# Nanobody substitutions against a Bacteroidota CHRD domain

The binder covers a surface of loops, short helices and an exposed strand on a CHRD domain-containing protein from Bacteroidota. Acidic side chains surround a small hydrophobic patch there.

Target sequence: MHKNFLLLPLLALLLAFTACEKEEYTISEPESQSFKTNDLAKAHKTKDRYVADLMSLNNSGVMGQAILTLEDGMLTVHIEASGMVPNVAHAQHIHGHTDSPRASVCPPPAADTNDDGMISVAEGVPFYGGILLALTPFPVADADGNIDYTNTFEYTGDLGQLQKRVIVLHGGNFDGEFIPSLPVACGKISVKK

Starting nanobody (VHH): EVQLVESGGGLVQAGGSLRLSCAASGFISGRLIYTWYRQAPGKEREWVAAISGARKTAYADSVKGRFTISRDNSKNTVYLQMNSLKPEDTAVYYCNVWVIVSDLSAREYWGQGTQVTVSS

The structures are models, and every effect on binding is computed rather than measured. Numbering is sequential along each chain, not an antibody scheme. Each variant is built on and compared with the template, the best design so far.

## CDR2 and the acidic loop

The variant L32G, A54K, S102D is predicted to bind much more weakly. Lys54 reaches target Asp115, while binder positions 32 and 102 remain marginal. The binder shifts, however, and its Ser52, Trp98 and Leu104 lose contacts with target Thr113, Tyr25 and Ile27, respectively.

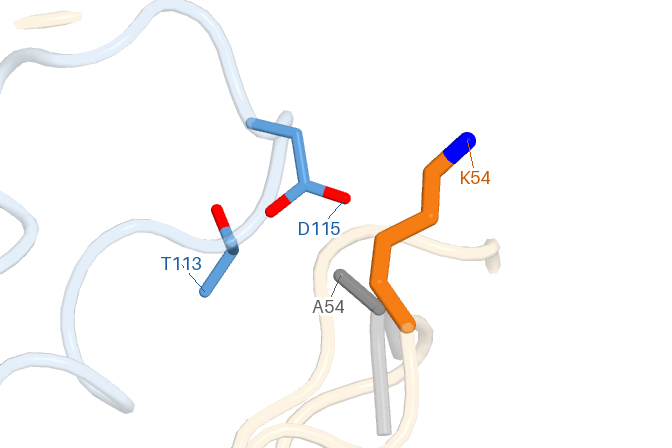
A54K near target Thr113 and Asp115, with the old side chain gray, the new one orange and target residues blue. Here and below, any dashes link polar atoms that lie close in one sampled model; the description keeps to bonds found in a majority of the models.

With S52D and Y109G, predicted affinity decreases sharply, and the model cannot place the binder reliably. In the template, Ser52 hydrogen-bonds to the backbone of target Ala110 and Tyr109 rests against target Lys22. Aspartate may be unwelcome beside an acidic loop, and glycine has no side chain to offer.

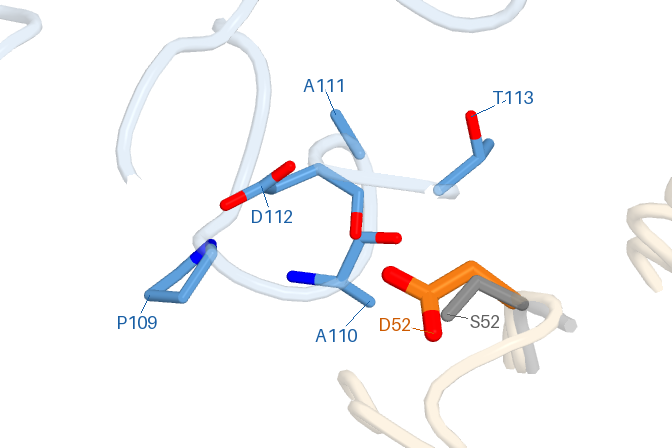
S52D, overlaid on the template's pose, beside target Pro109 to Thr113.

A50W, A58I and S105T together reduce predicted binding. The larger Trp50 and Ile58 both touch target Phe127, but binder Ile33 and Trp47 lose it, suggesting that added bulk displaces existing packing. Thr105 also lacks the serine's hydrogen bond to target Glu24.

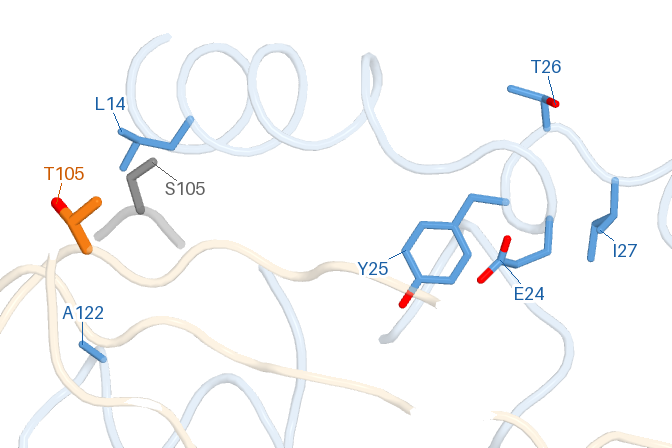
S105T with target Glu24 to Ile27 and Ala122.

For K56R with I100T, predicted binding is greatly reduced, with no dependable pose. The template's Lys56 forms salt bridges with target Asp112 and Asp115, and its Ile100 lies against target Ala122 and Glu123. Arginine keeps the charge, so its shape or threonine's smaller hydrophobic surface may be responsible.

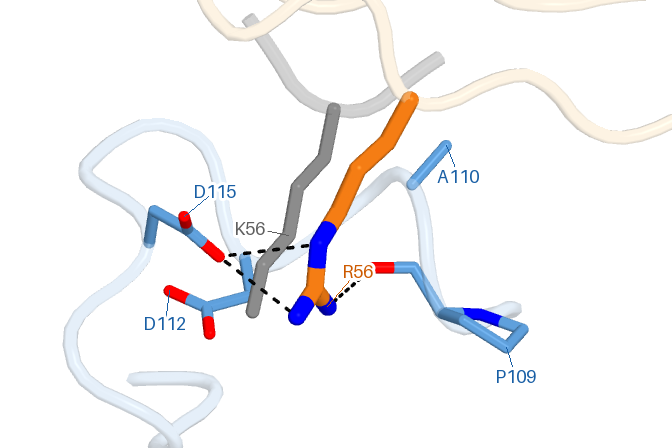
K56R near target Ala110, Asp112 and Asp115.

The I33M, S52V variant is predicted to bind more weakly. Met33 trades target Thr113 for Pro126, and Val52 has no hydroxyl to bond with target Ala110. Farther away, CDR3 loses backbone hydrogen bonds to target Tyr25 and Ile27.

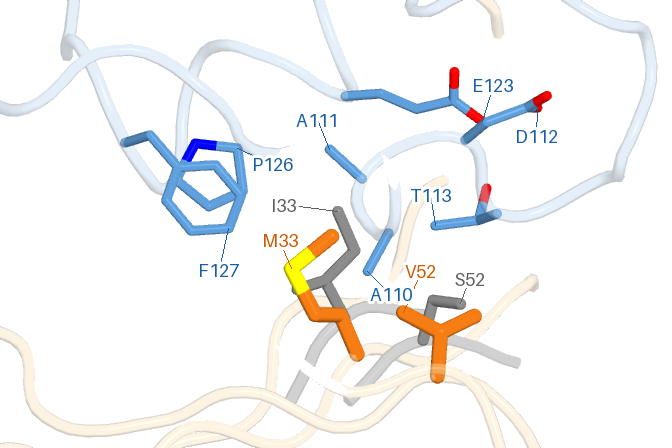
I33M and S52V among target Ala110, Thr113, Pro126 and Phe127.

## CDR3 and the helix around target Ala122

Predicted affinity increases with G53S, S102Y, D103R and S105A. Ser53 adds a hydrogen bond to the backbone of target Thr113, and Ala105 gives up target Glu24 to pack on Val125. Tyr102 finds no lasting partner, and Arg103 loses the backbone bond to target Ala122, although its charge may suit this acidic surface. The contributions cannot be separated, and all four enter the template.

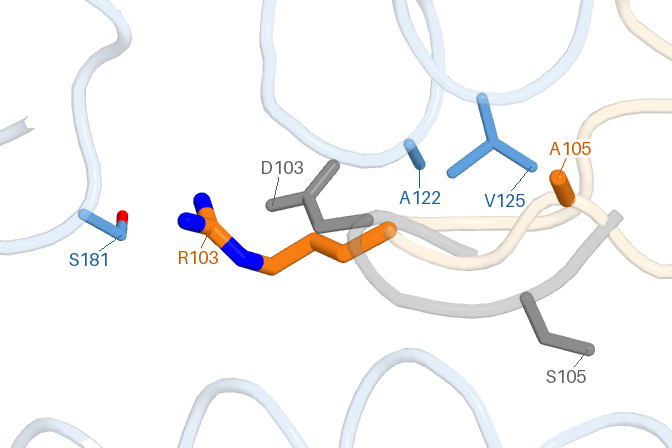
S105A and D103R near target Ala122 and Val125.

R31K, A105S and R107K give a large decrease in predicted affinity. Lys31 still touches target Thr113 and Asn114, but lacks the arginine's hydrogen bond to Thr113 and salt bridge to Glu123, possibly because it is shorter. Ser105 leaves target Val125, and neither residue at binder position 107 holds a steady contact.

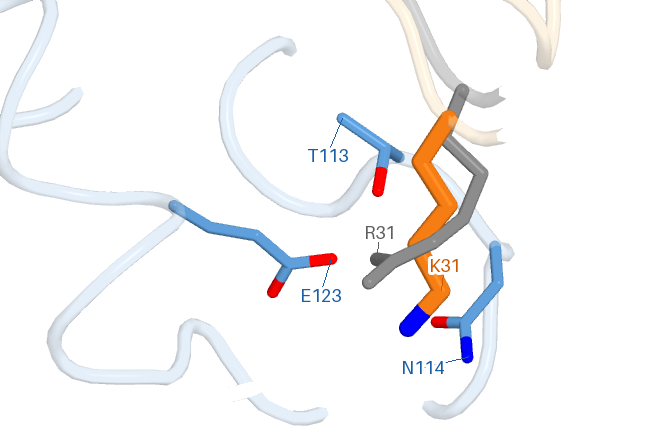
R31K with target Thr113, Asn114 and Glu123.

With Y102D, L104M and A105S, predicted binding is improved. Flexible Met104 settles against target Val121, while Asp102 and Ser105 only graze target Ala122. In the shifted pose, binder Arg103 lies along target Met118 and Ser120, and binder Tyr37 regains a hydrogen bond to target Arg102. This becomes the template, showing that A105S is tolerable in this company.

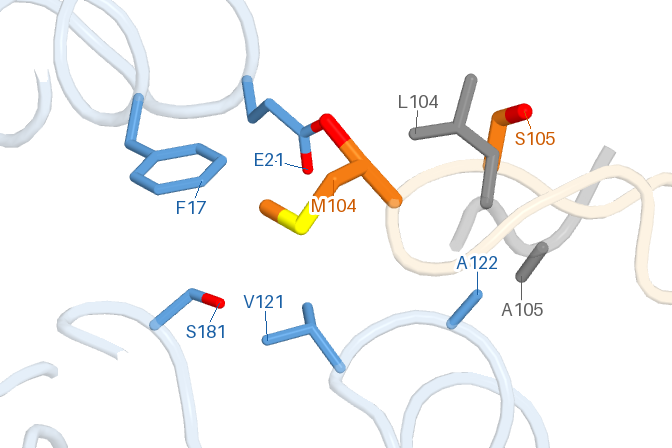
L104M and A105S near target Val121 and Ala122.

The variant S53N, K56V, R103Y, M104Y is predicted to bind more weakly. Tyr103 gains a hydrogen bond to target Ser181, and Tyr104 a backbone bond to target Ile27. Losses in CDR2 may outweigh these: Asn53 no longer bonds to target Thr113, and uncharged Val56 cannot pair with target Asp115.

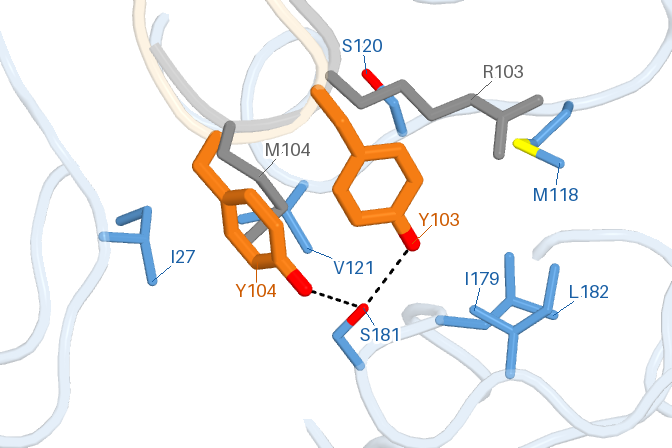
R103Y and M104Y among target Ile27, Ser120, Val121 and Ser181.

W98F with I100N lowers predicted affinity greatly. The smaller Phe98 keeps target Pro126 but loses Val125, and polar Asn100 no longer packs on target Ala122 and Glu123. The binder shifts, suggesting that this hydrophobic pair helps seat it.

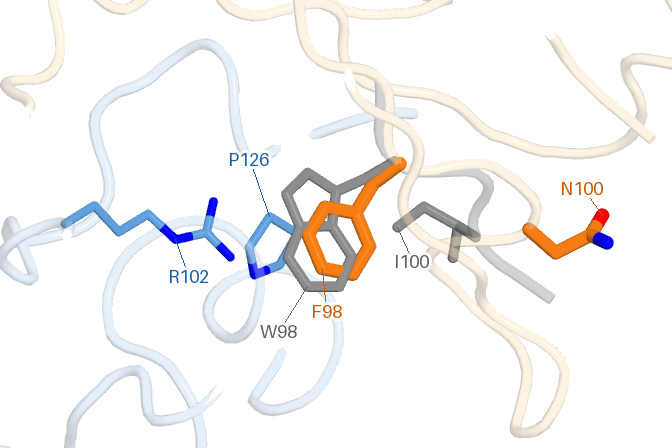
W98F and I100N with target Arg102 and Pro126.

For A58L and R103W, predicted binding is much reduced, and no reliable complex emerges. In the template, Ala58 sits against target Pro108 and Arg103 runs along target Met118 and Ser120. Either replacement might fit poorly, but no contacts are available to tell.

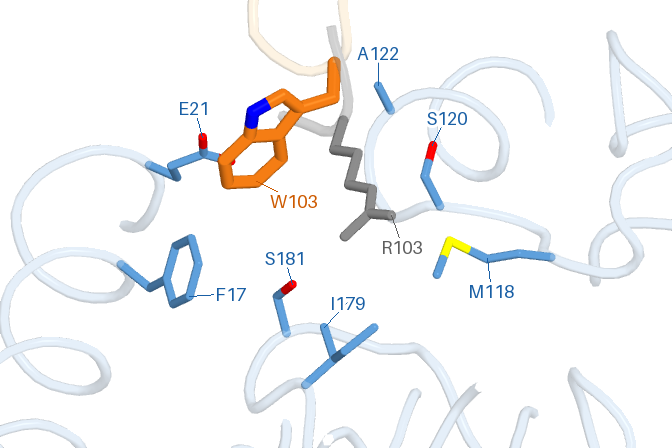
R103W, overlaid on the template's pose, near target Met118, Ser120 and Ala122.

## The acidic loop and the edge strand

L32P, A54L, K56T and D102P make a variant predicted to bind far more weakly, again without a settled pose. The template's Ala54 has a backbone bond to target Thr113, right beside Asn114, where leucine may be crowded. Threonine cannot supply Lys56's salt bridge, and the prolines could distort their loops.

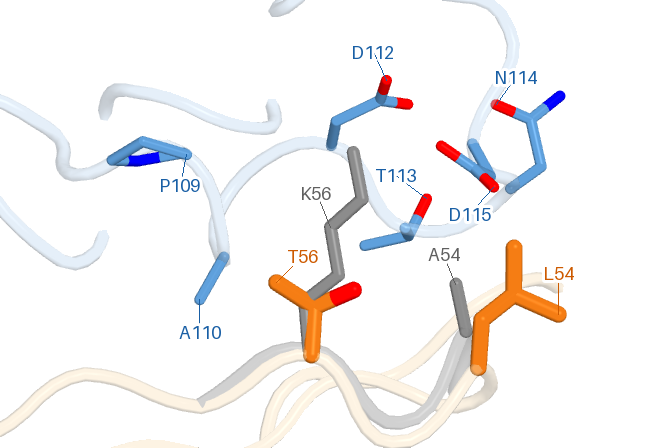
A54L and K56T, overlaid on the template's pose, along target Pro109 to Asp115.

T57Q and E108Q increase predicted affinity. Binder position 57 remains peripheral. Gln108 gives up the glutamate's salt bridge to target Arg102, but hydrogen-bonds to target Asp99 and pairs its backbone with target Glu23. A neutral amide plausibly suits these acidic neighbours better, though it is not tested alone. Both substitutions are carried forward.

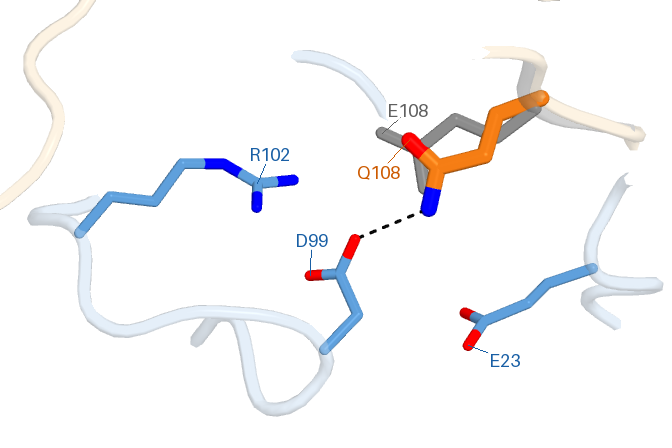
E108Q with target Glu23, Asp99 and Arg102.

Predicted binding is sharply reduced by R31H, S52H, K56Y and M104V, leaving the pose uncertain. These replace the binder's salt-bridging Arg31 and Lys56, its hydrogen-bonding Ser52, and Met104, which touches target Ile27 and Val121. No single cause can be identified.

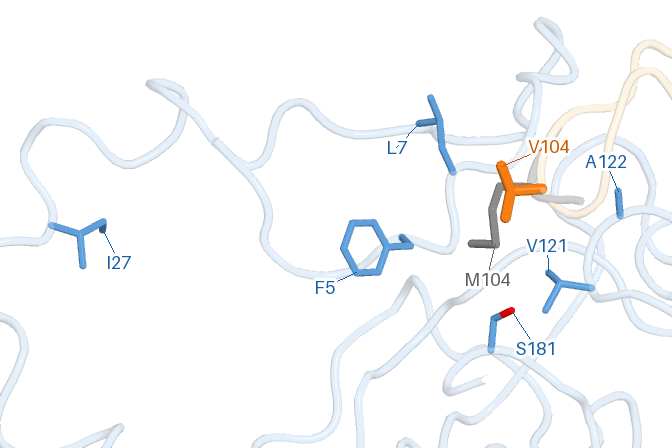
M104V near target Ile27 and Val121.

The L32F, I100T, R103T, A106G variant is predicted to bind more weakly. The smaller Thr100 and Thr103 lose packing on target Ala122 and Met118, respectively, and binder Arg31 lets go of target Thr113. Phe32 stays marginal, and Gly106 preserves the backbone bond to target Tyr25.

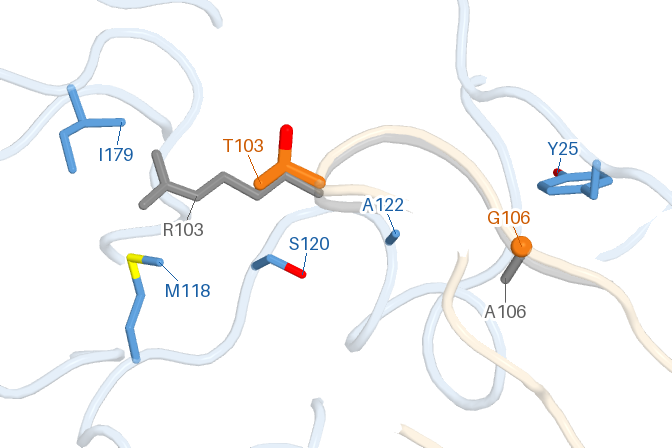
R103T and A106G with target Tyr25, Met118, Ser120 and Ala122.

## CDR1, CDR2 and the rim at target Lys22

With L32G and A54S, predicted affinity decreases. Ser54 adds a hydrogen bond to the backbone of target Asp112 but leaves Asn114, and binder Arg107 loses target Lys22. Gly32, like leucine, hardly reaches the target. The contacts explain little here, although glycine might loosen CDR1.

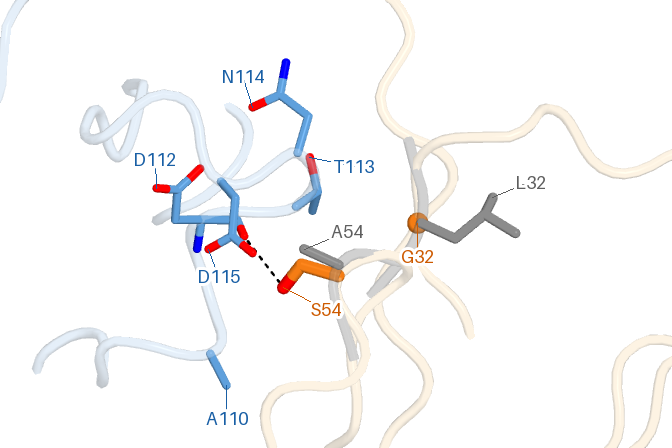
A54S and L32G near target Asp112, Thr113 and Asn114.

R31N, S52N and Y109F reduce predicted binding. Asn31 lacks the salt bridge to target Glu123, and Phe109 leaves target Lys22. Asn52 bonds to the backbone of target Ala110 and Asp112, but binder Ser53 and Ala54 lose their bonds to Thr113, perhaps pushed away by their larger neighbour.

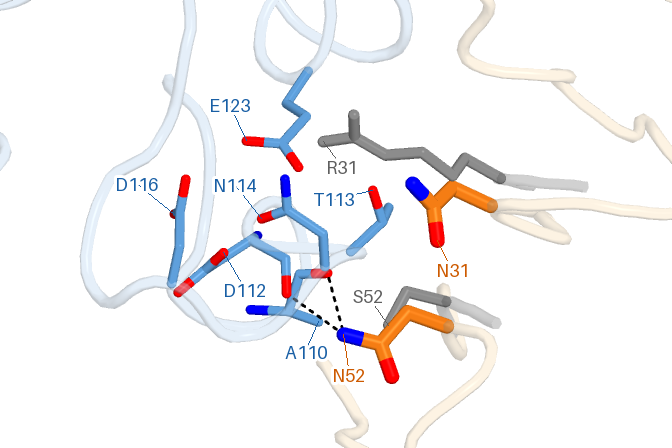
S52N and R31N with target Ala110, Asp112, Thr113 and Glu123.

For S53T with Y109Q, predicted binding is essentially unchanged. Thr53 retains a hydroxyl and the bond to target Thr113. Gln109 loses target Lys22, a contact that appears dispensable here. The template stays as it is.

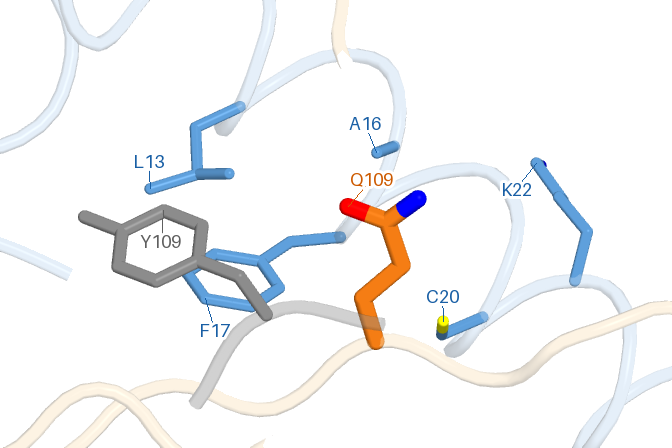
Y109Q near target Cys20 and Lys22.

## What the target favors

The best design is the T57Q, E108Q variant, which also inherits G53S, S102D, D103R and L104M relative to the start. It has a confidently modelled interface and is predicted to bind much more tightly than the starting nanobody.

Final sequence: EVQLVESGGGLVQAGGSLRLSCAASGFISGRLIYTWYRQAPGKEREWVAAISSARKQAYADSVKGRFTISRDNSKNTVYLQMNSLKPEDTAVYYCNVWVIVDRMSARQYWGQGTQVTVSS

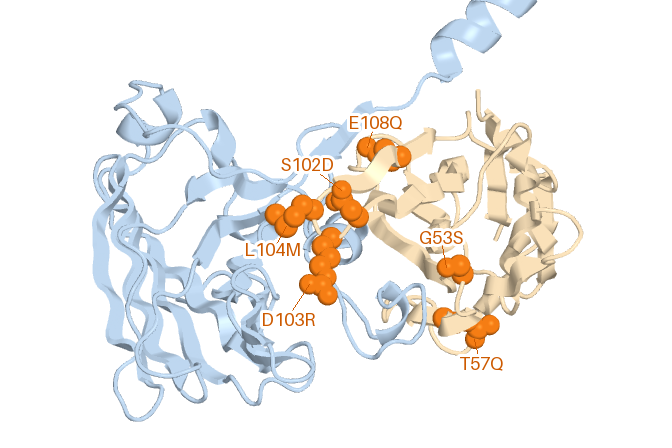
The final complex, with the target pale blue, the binder pale orange and side chains that differ from the start as orange spheres.

Every variant combines substitutions, so preferences at single positions are inferences. At the acidic loop, the predictions favor binder Arg31 reaching target Thr113 and Glu123, and binder Lys56 pairing with target Asp112 and Asp115. Between them, small residues fit the target's backbone: Ser52, serine or threonine at 53, and Ala54.

The target's Ala122, Val125, Pro126 and Phe127 call for hydrophobic partners, supplied by binder Ile33, Trp47, Trp98 and Ile100, with small alanines at 50 and 58. The long binder side chains Arg103 and Met104 cover target Met118, Ser120 and Val121. CDR3 pairs its backbone with the target's edge strand, and the predictions favor neutral Gln108 beside target Glu23 and Asp99.

The predictions argue against replacing binder Arg31 or Lys56, even with another basic residue, against enlarging the small CDR2 residues at 50, 52, 54 and 58, and against smaller or more polar side chains at 98 and 100.